User: The target is a bacterial four helix bundle protein.

Target sequence: MATESPCTTQPCINRLVRKCSVRAARIRFLPRAFPAYRWGVSAYEDLDAFKACHELTLAVHRVAEKLEERDTTLSGYLWAAALCASSRIARGSGFRNRRMFAACVDRTLAALAEISYYLEMGYAMGLISKEERQELESLGGRALFYSMKLVMSLAGGSPNEPA

Starting binder: NAAFLKVLLARNKLQSILNEIEQAVKDSGGDSSESIKKRIAQMKKDVKEMDEFLEERMEEEEEEEEEEE

Structure prediction before any mutation:
């Protein structure tokens, strides 16, 4: 059966992505539901950079949720930056081109810098406790380290070297 | 060397936070929860890995300079 024609795979993927987006509003924090649609790269869930960013994102969510009652604007910026840090690695892992993957991880690095700034502002304004800032900065530092290693691996390695 | 500097700054920040947490535990009489102990251990491991990365980069940089001369 010759049903694996290249011409039919891309439209199906786009439909699945759209349907998942609509239904994903009801299925929050179920990462396994998303990896099943990945193009032929290793699961981004196994990347140390993604694991560190994902842990940070979850911790930021808890703080942003409490912060929202006091400052919805800062809460929104903080949460968006945390999502960006994780999602850009996930997006980048879908590219076959190492340079495009590295460019996505550069977005992660930018988002991590923004998170650090928002934490500084939140702490200075008395909206984020010292303990919350310490936890998030620690997770942010770890996320930065592994993201930098990933960028360097993508830029400096041979085409055959694993990520 | 932007990558070296970024990791160095992250390492120094992490060490500073670690020092603050350990001092707070000491000021509280030395008792700490298991979650705090786990966080301290993970932070020490992270700093160690960052230090190893930085040392490796310094050695590579020295070798490259010698070869280019």
């Amino acid at each position: 059966m010759a049903t694996e024609s290249p011409c039919t795979t891309q439209p199906c993927i786009n439909r699945l992505v759209r349907k998942c987006s609509v239904r994903a509003a009801r299925i929050r924090f179920l990462p396994r539901a998303f990896p099943a649609y990945r193009w032929g790269v290793s699961a981004y869930e196994d990347l140390d950079a993604f694991k560190a960013c994902h842990e940070l994102t979850l911790a930021v969510h808890r703080v942003a949720e409490k912060l929202e009652e006091r400052d919805t604007t800062l809460s929104g910026y903080l949460w968006a930056a945390a999502l960006c840090a994780s999602s850009r690695i996930a997006r980048g892992s879908g590219f076959r081109n190492r340079r495009m993957f590295a460019a996505c991880v550069d977005r992660t690095l930018a988002a991590l810098a923004e998170i650090s700034y928002y934490l500084e502002m939140g702490y200075a304004m008395g909206l984020i406790s010292k303990e919350e800032r310490q936890e998030l900065e620690s997770l942010g530092g770890r996320a930065l380290f592994y993201s930098m290693k990933l960028v360097m691996s993508l830029a400096g390695g041979s085409p055959n070297e694993p990520a | 060397n932007a990558a070296f500097l970024k990791v160095l700054l992250a390492r120094n920040k992490l060490q500073s936070i670690l020092n603050e947490i350990e001092q707070a535990v000491k000021d509280s009489g030395g008792d700490s929860s298991e979650s705090i102990k786990k966080r301290i251990a993970q932070m020490k491991k992270d700093v160690k890995e960052m230090d190893e990365f930085l040392e490796e980069r310094m050695e590579e940089e020295e070798e490259e300079e010698e070869e280019e001369e």

Expert: All the structures and outcomes discussed here are computed predictions, and none is an experimental measurement.

User: What happens with Asp46→Ile and Met50→Trp in the binder's second helix?

Expert: The variant ranks worse. In the starting design, Asp46 forms a salt bridge with target Arg142, and Met50 rests against target Phe145. The variant has no reliable placement. Lost charge or added bulk could be responsible, but the replacements can't be judged separately.

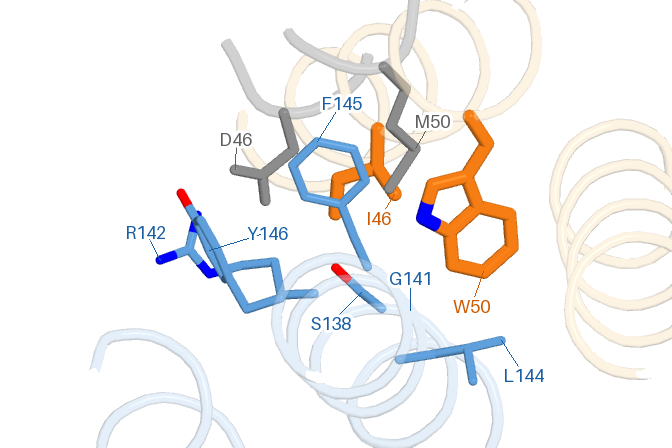
Asp46→Ile and Met50→Trp near target Arg142 and Phe145, with old side chains gray, new ones orange and target residues blue. In every panel, a dashed line is a polar contact in that particular model; the discussion ignores those that don't recur across predictions.

User: And Arg39→Ala, on the same helix?

Expert: Predicted binding is weaker. Arg39 lies against target Glu135, which alanine is probably too short to reach, and the binder's position becomes uncertain.

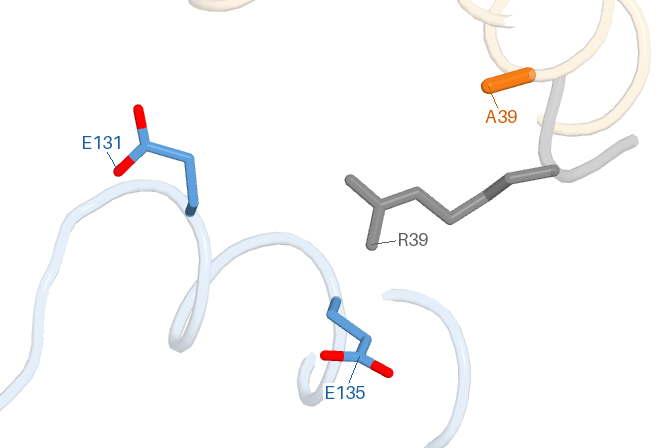
Arg39→Ala near target Glu131 and Glu135.

User: What about Glu49→Asp with Phe53→His, further along?

Expert: This pair ranks worse too. Glu49 hydrogen-bonds to target Tyr146, while Phe53 nestles against target Phe145, Lys149 and Met152. No dependable pose emerges. Aspartate's shorter reach or histidine's greater polarity could each matter.

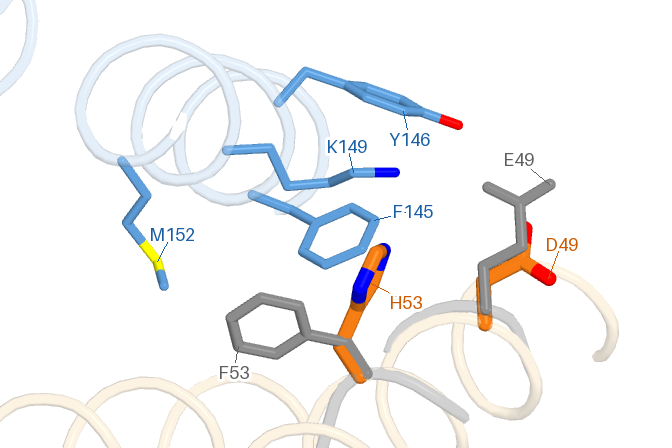
Glu49→Asp and Phe53→His overlaid on the starting pose, near target Phe145, Tyr146, Lys149 and Met152.

User: How does Ser35→Lys fare, early in the second helix?

Expert: Predicted binding is improved, and this becomes the working design. Neither residue touches the target consistently, so contacts don't explain the gain. Attraction to the target's nearby Glu135 is one possibility.

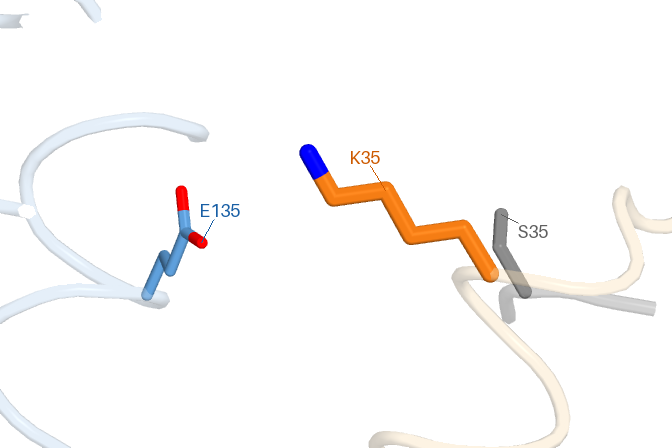
Ser35→Lys near target Glu135.

User: What does Asp46→Pro do?

Expert: It ranks far worse than the working design, and its placement is unclear. Proline cannot keep the salt bridge to target Arg142 and, lacking a backbone amide hydrogen, may also disrupt the helix.

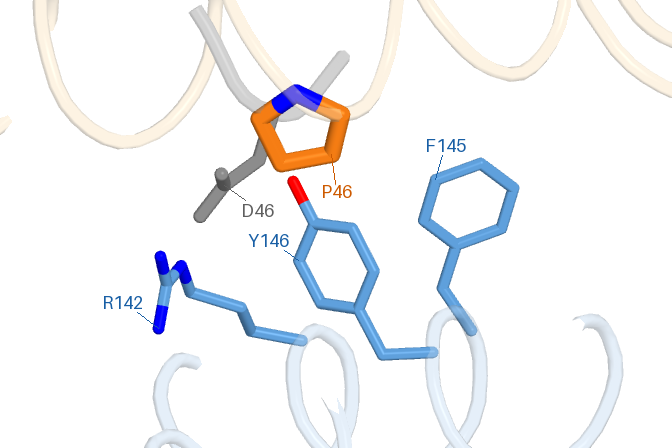
Asp46→Pro overlaid on the working design's pose, near target Arg142, Phe145 and Tyr146.

User: And Lys13→Thr in the first helix, together with Met50→Val?

Expert: Predicted binding is much weaker. Lys13 hydrogen-bonds to target Ser116 and pairs with target Glu137, while Met50 meets target Phe145. The variant can't be placed reliably. Both new residues are shorter and β-branched, which suits helices poorly, so either could contribute.

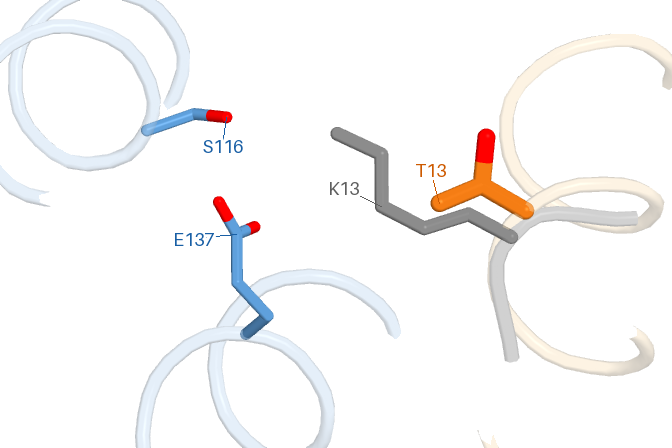
Lys13→Thr overlaid on the working design's pose, near target Ser116 and Glu137.

User: How about Glu20→Met, later in the first helix?

Expert: The result is a far poorer predicted binder, with no settled pose. Glu20 hydrogen-bonds to target Gln134, and methionine's largely nonpolar side chain is probably a poor substitute there.

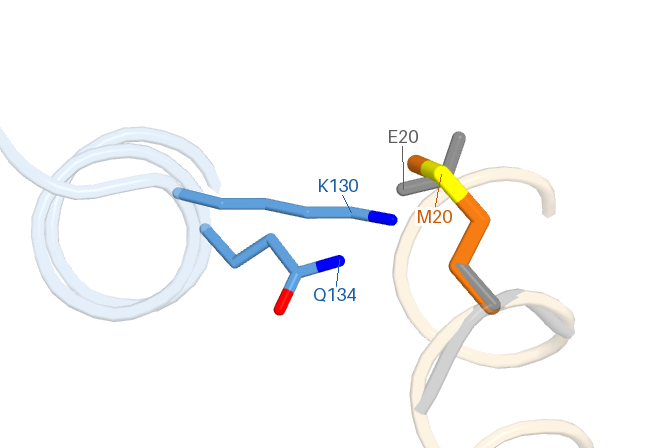
Glu20→Met overlaid on the working design's pose, near target Lys130 and Gln134.

User: What comes of Lys35→Leu?

Expert: Predicted binding is greatly reduced. Lys35 has no lasting target contact, yet leucine leaves the pose in doubt. No specific lost contact accounts for this, though it fits a preference for positive charge near target Glu135.

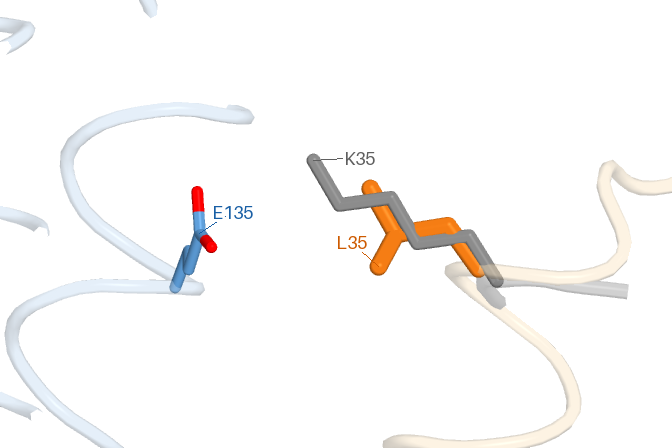
Lys35→Leu overlaid on the working design's pose, near target Glu135.

User: And Leu14→Asn, in the middle of the first helix?

Expert: Predicted binding is much stronger, making this the working design. Leu14 rests on target Ser138 and Gly141. Asparagine stays against Ser138 and hydrogen-bonds to its backbone, which may fix the helix more precisely.

Other contacts shift too. The binder's Ala10, Lys13 and Ile17 settle against target Gly141, Glu137 and Ser138, respectively. Meanwhile, binder Ala3 leaves target Met152, and Lys13 loses its bond to target Ser116.

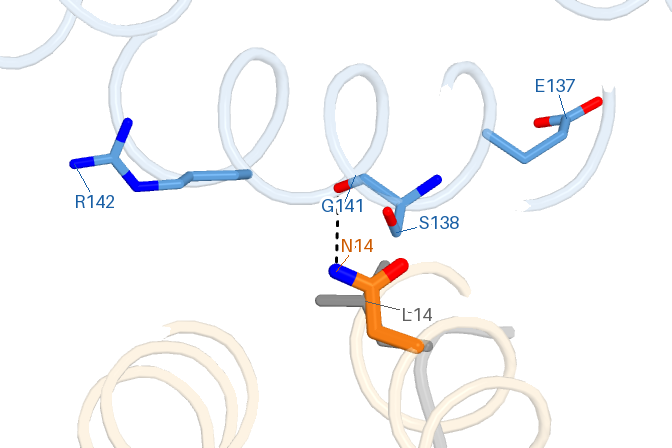
Leu14→Asn near target Glu137, Ser138, Gly141 and Arg142.

User: What about Ala3→Leu, near the binder's N-terminus?

Expert: It ranks far worse. Ala3 touches target Met148, and leucine reaches target Met152 as well, but binder Ala10 comes off target Gly141. The extra bulk may lever the helix out of position.

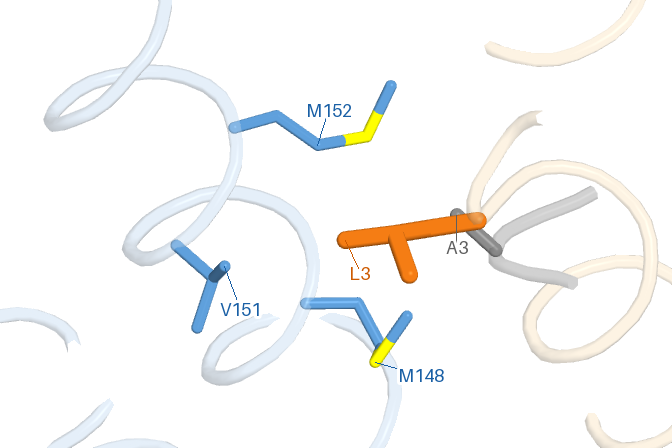
Ala3→Leu near target Met148, Val151 and Met152.

User: How does Met50→Tyr do?

Expert: Predicted binding is sharply reduced. Tyrosine keeps methionine's contact with target Phe145 and adds hydrogen bonds to the backbone of target Gly141 and Arg142. However, binder Lys6 moves from target Met148 to Leu144, Val7 loses Met148, and Ala10 loses Gly141. The ring seems to displace the binder's first helix.

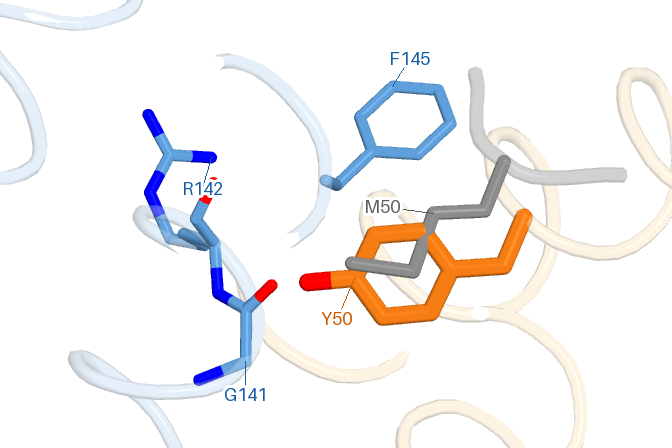
Met50→Tyr near target Gly141, Arg142 and Phe145.

User: And Glu20→Asp?

Expert: Predicted binding is essentially unchanged, so Glu20 stays. Here glutamate both forms a salt bridge with target Lys130 and hydrogen-bonds to target Gln134. The shorter aspartate keeps only the hydrogen bond, suggesting that the bridge is dispensable.

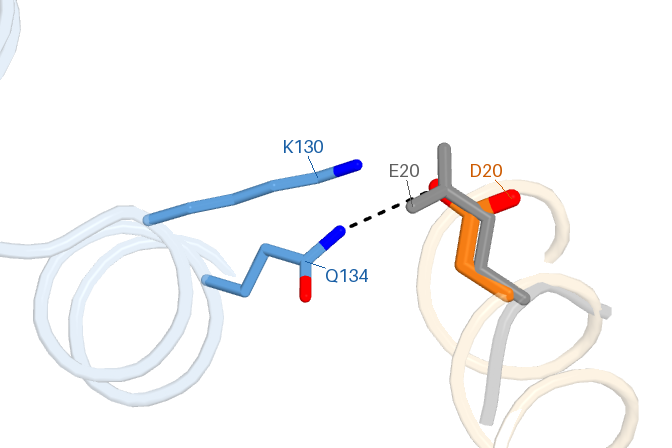
Glu20→Asp near target Lys130 and Gln134.

User: What does Ala10→Ser do in the first helix?

Expert: The variant is a much poorer predicted binder. Ala10 sits against target Gly141, whereas serine hydrogen-bonds to that residue's backbone. The bond may not repay the cost of removing water from a hydroxyl in such close quarters.

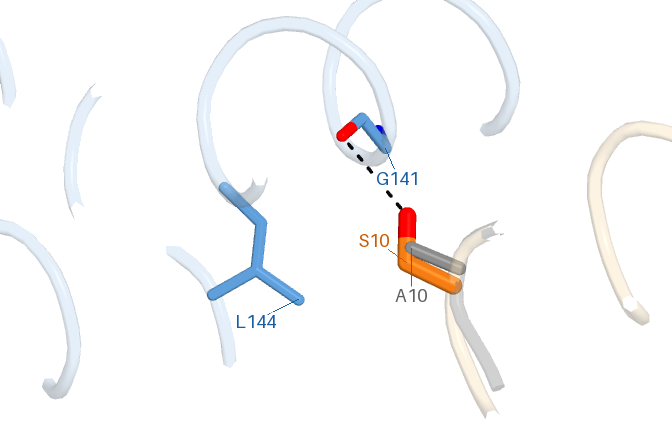
Ala10→Ser near target Gly141 and Leu144.

User: How about Arg39→Asn?

Expert: It ranks worse. Arginine's contact with target Glu135 disappears, with nothing stable in its place, and binder Glu20 loses its bridge to target Lys130. Like alanine, asparagine may be too short.

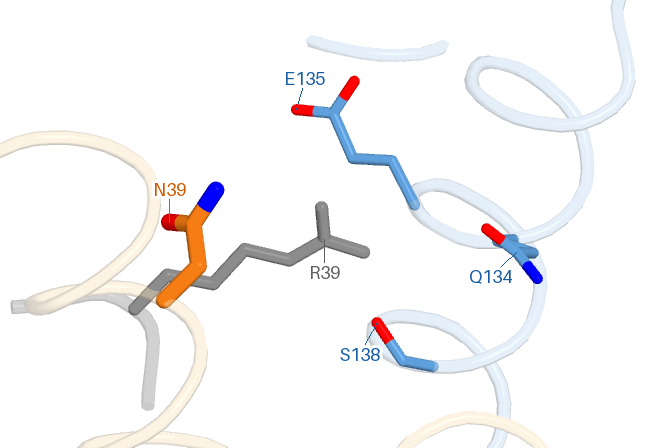
Arg39→Asn near target Gln134, Glu135 and Ser138.

User: And Gln42→Phe, in the second helix?

Expert: Predicted binding is far weaker. Gln42 only grazes target Arg142, and phenylalanine finds no consistent partner, although binder Lys13 regains target Ser116. The contacts leave so large a drop unexplained.

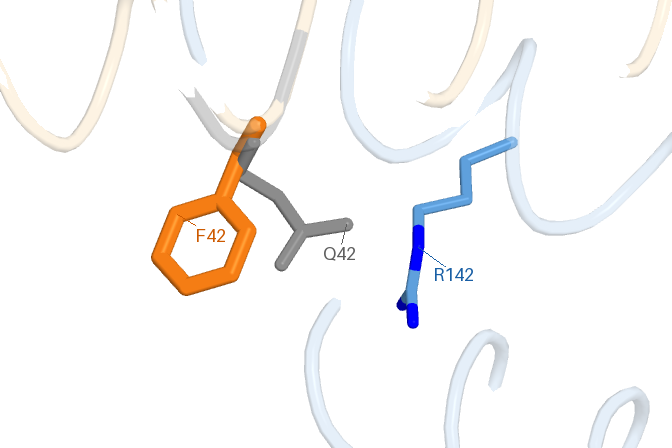
Gln42→Phe near target Arg142.

User: What happens with Met50→Glu?

Expert: This ranks far worse, and no trustworthy pose is found. Glutamate puts a charge where methionine lies against target Phe145, probably a poor match for that nonpolar ring.

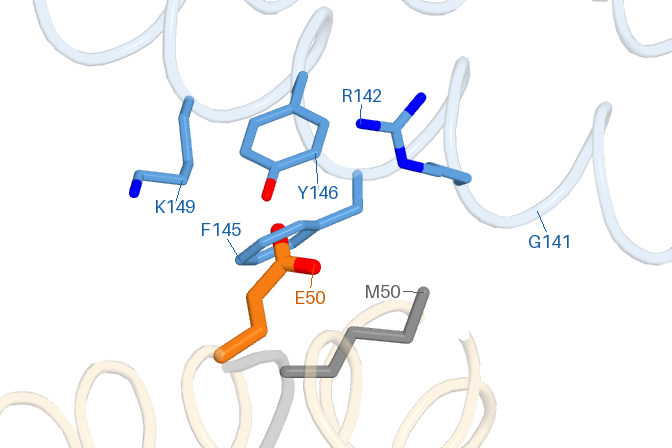
Met50→Glu overlaid on the working design's pose, near target Gly141, Arg142, Phe145, Tyr146 and Lys149.

User: And Arg39→Met with Arg57→Gln, both in the second helix?

Expert: The variant is a better predicted binder and becomes the working design. Met39 lies against target Glu135 as arginine does, suggesting that length matters more than charge here. Gln57, like Arg57, only brushes target Met152.

Binder Ala3 regains target Met152, and Lys13 again bonds to target Ser116, while the close contacts that arrive with Asn14 at binder positions 10, 13 and 17 are lost. Neither replacement can be credited alone.

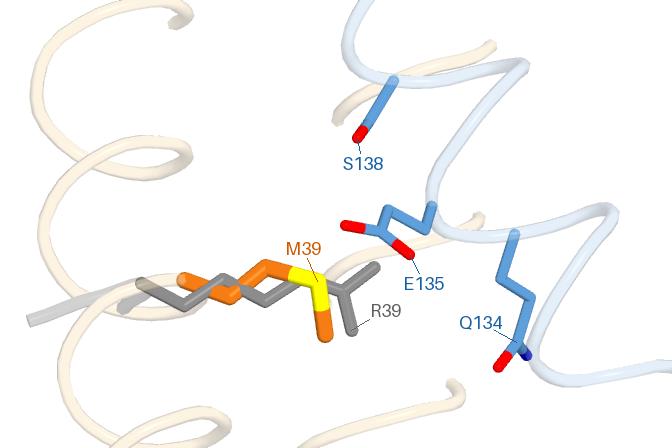
Arg39→Met near target Gln134, Glu135 and Ser138.

User: Which design is best overall?

Expert: This last one, which ranks far better than the start and has a confidently predicted interface. It carries Leu14→Asn, Ser35→Lys, Arg39→Met and Arg57→Gln.

Final binder: NAAFLKVLLARNKNQSILNEIEQAVKDSGGDSSEKIKKMIAQMKKDVKEMDEFLEEQMEEEEEEEEEEE

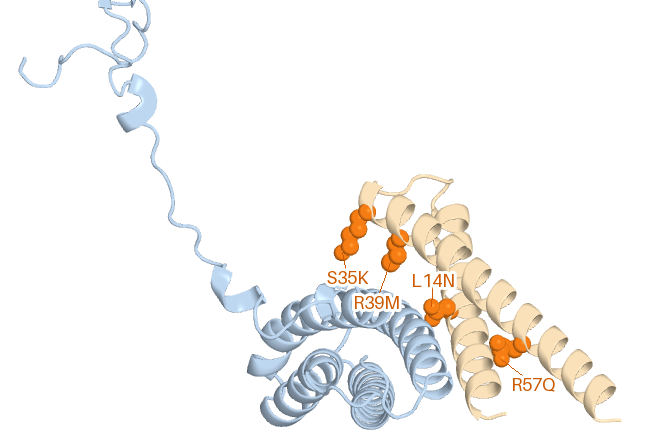
The final complex, with the target pale blue, the binder pale orange and side chains that differ from the start as orange spheres.

User: So what does this target want from a binder?

Expert: The predictions favor two helices that match a target surface running from polar to hydrophobic. At the polar end, they favor asparagine at binder position 14 for the backbone of target Ser138, and glutamate or aspartate at 20 for target Gln134. Near target Glu135, they prefer a long side chain at 39 and lysine at 35, which forms a salt bridge with it in the final design.

The binder also retains Lys13, paired with target Glu137, and Asp46, paired with target Arg142. Toward the hydrophobic end, its Val7, Met50 and Phe53 cover target Phe145, with Glu49 bonded to target Tyr146. Of these, only Asp46 and Met50 are ever replaced alone, and methionine outranks both tyrosine and glutamate at 50.

The predictions favor keeping alanine at binder positions 3 and 10, and avoiding proline at 46, phenylalanine at 42, short side chains at 39 and nonpolar ones at 20 or 35. Extra contacts are no guarantee of stronger predicted binding, especially when they come at the expense of the fit elsewhere.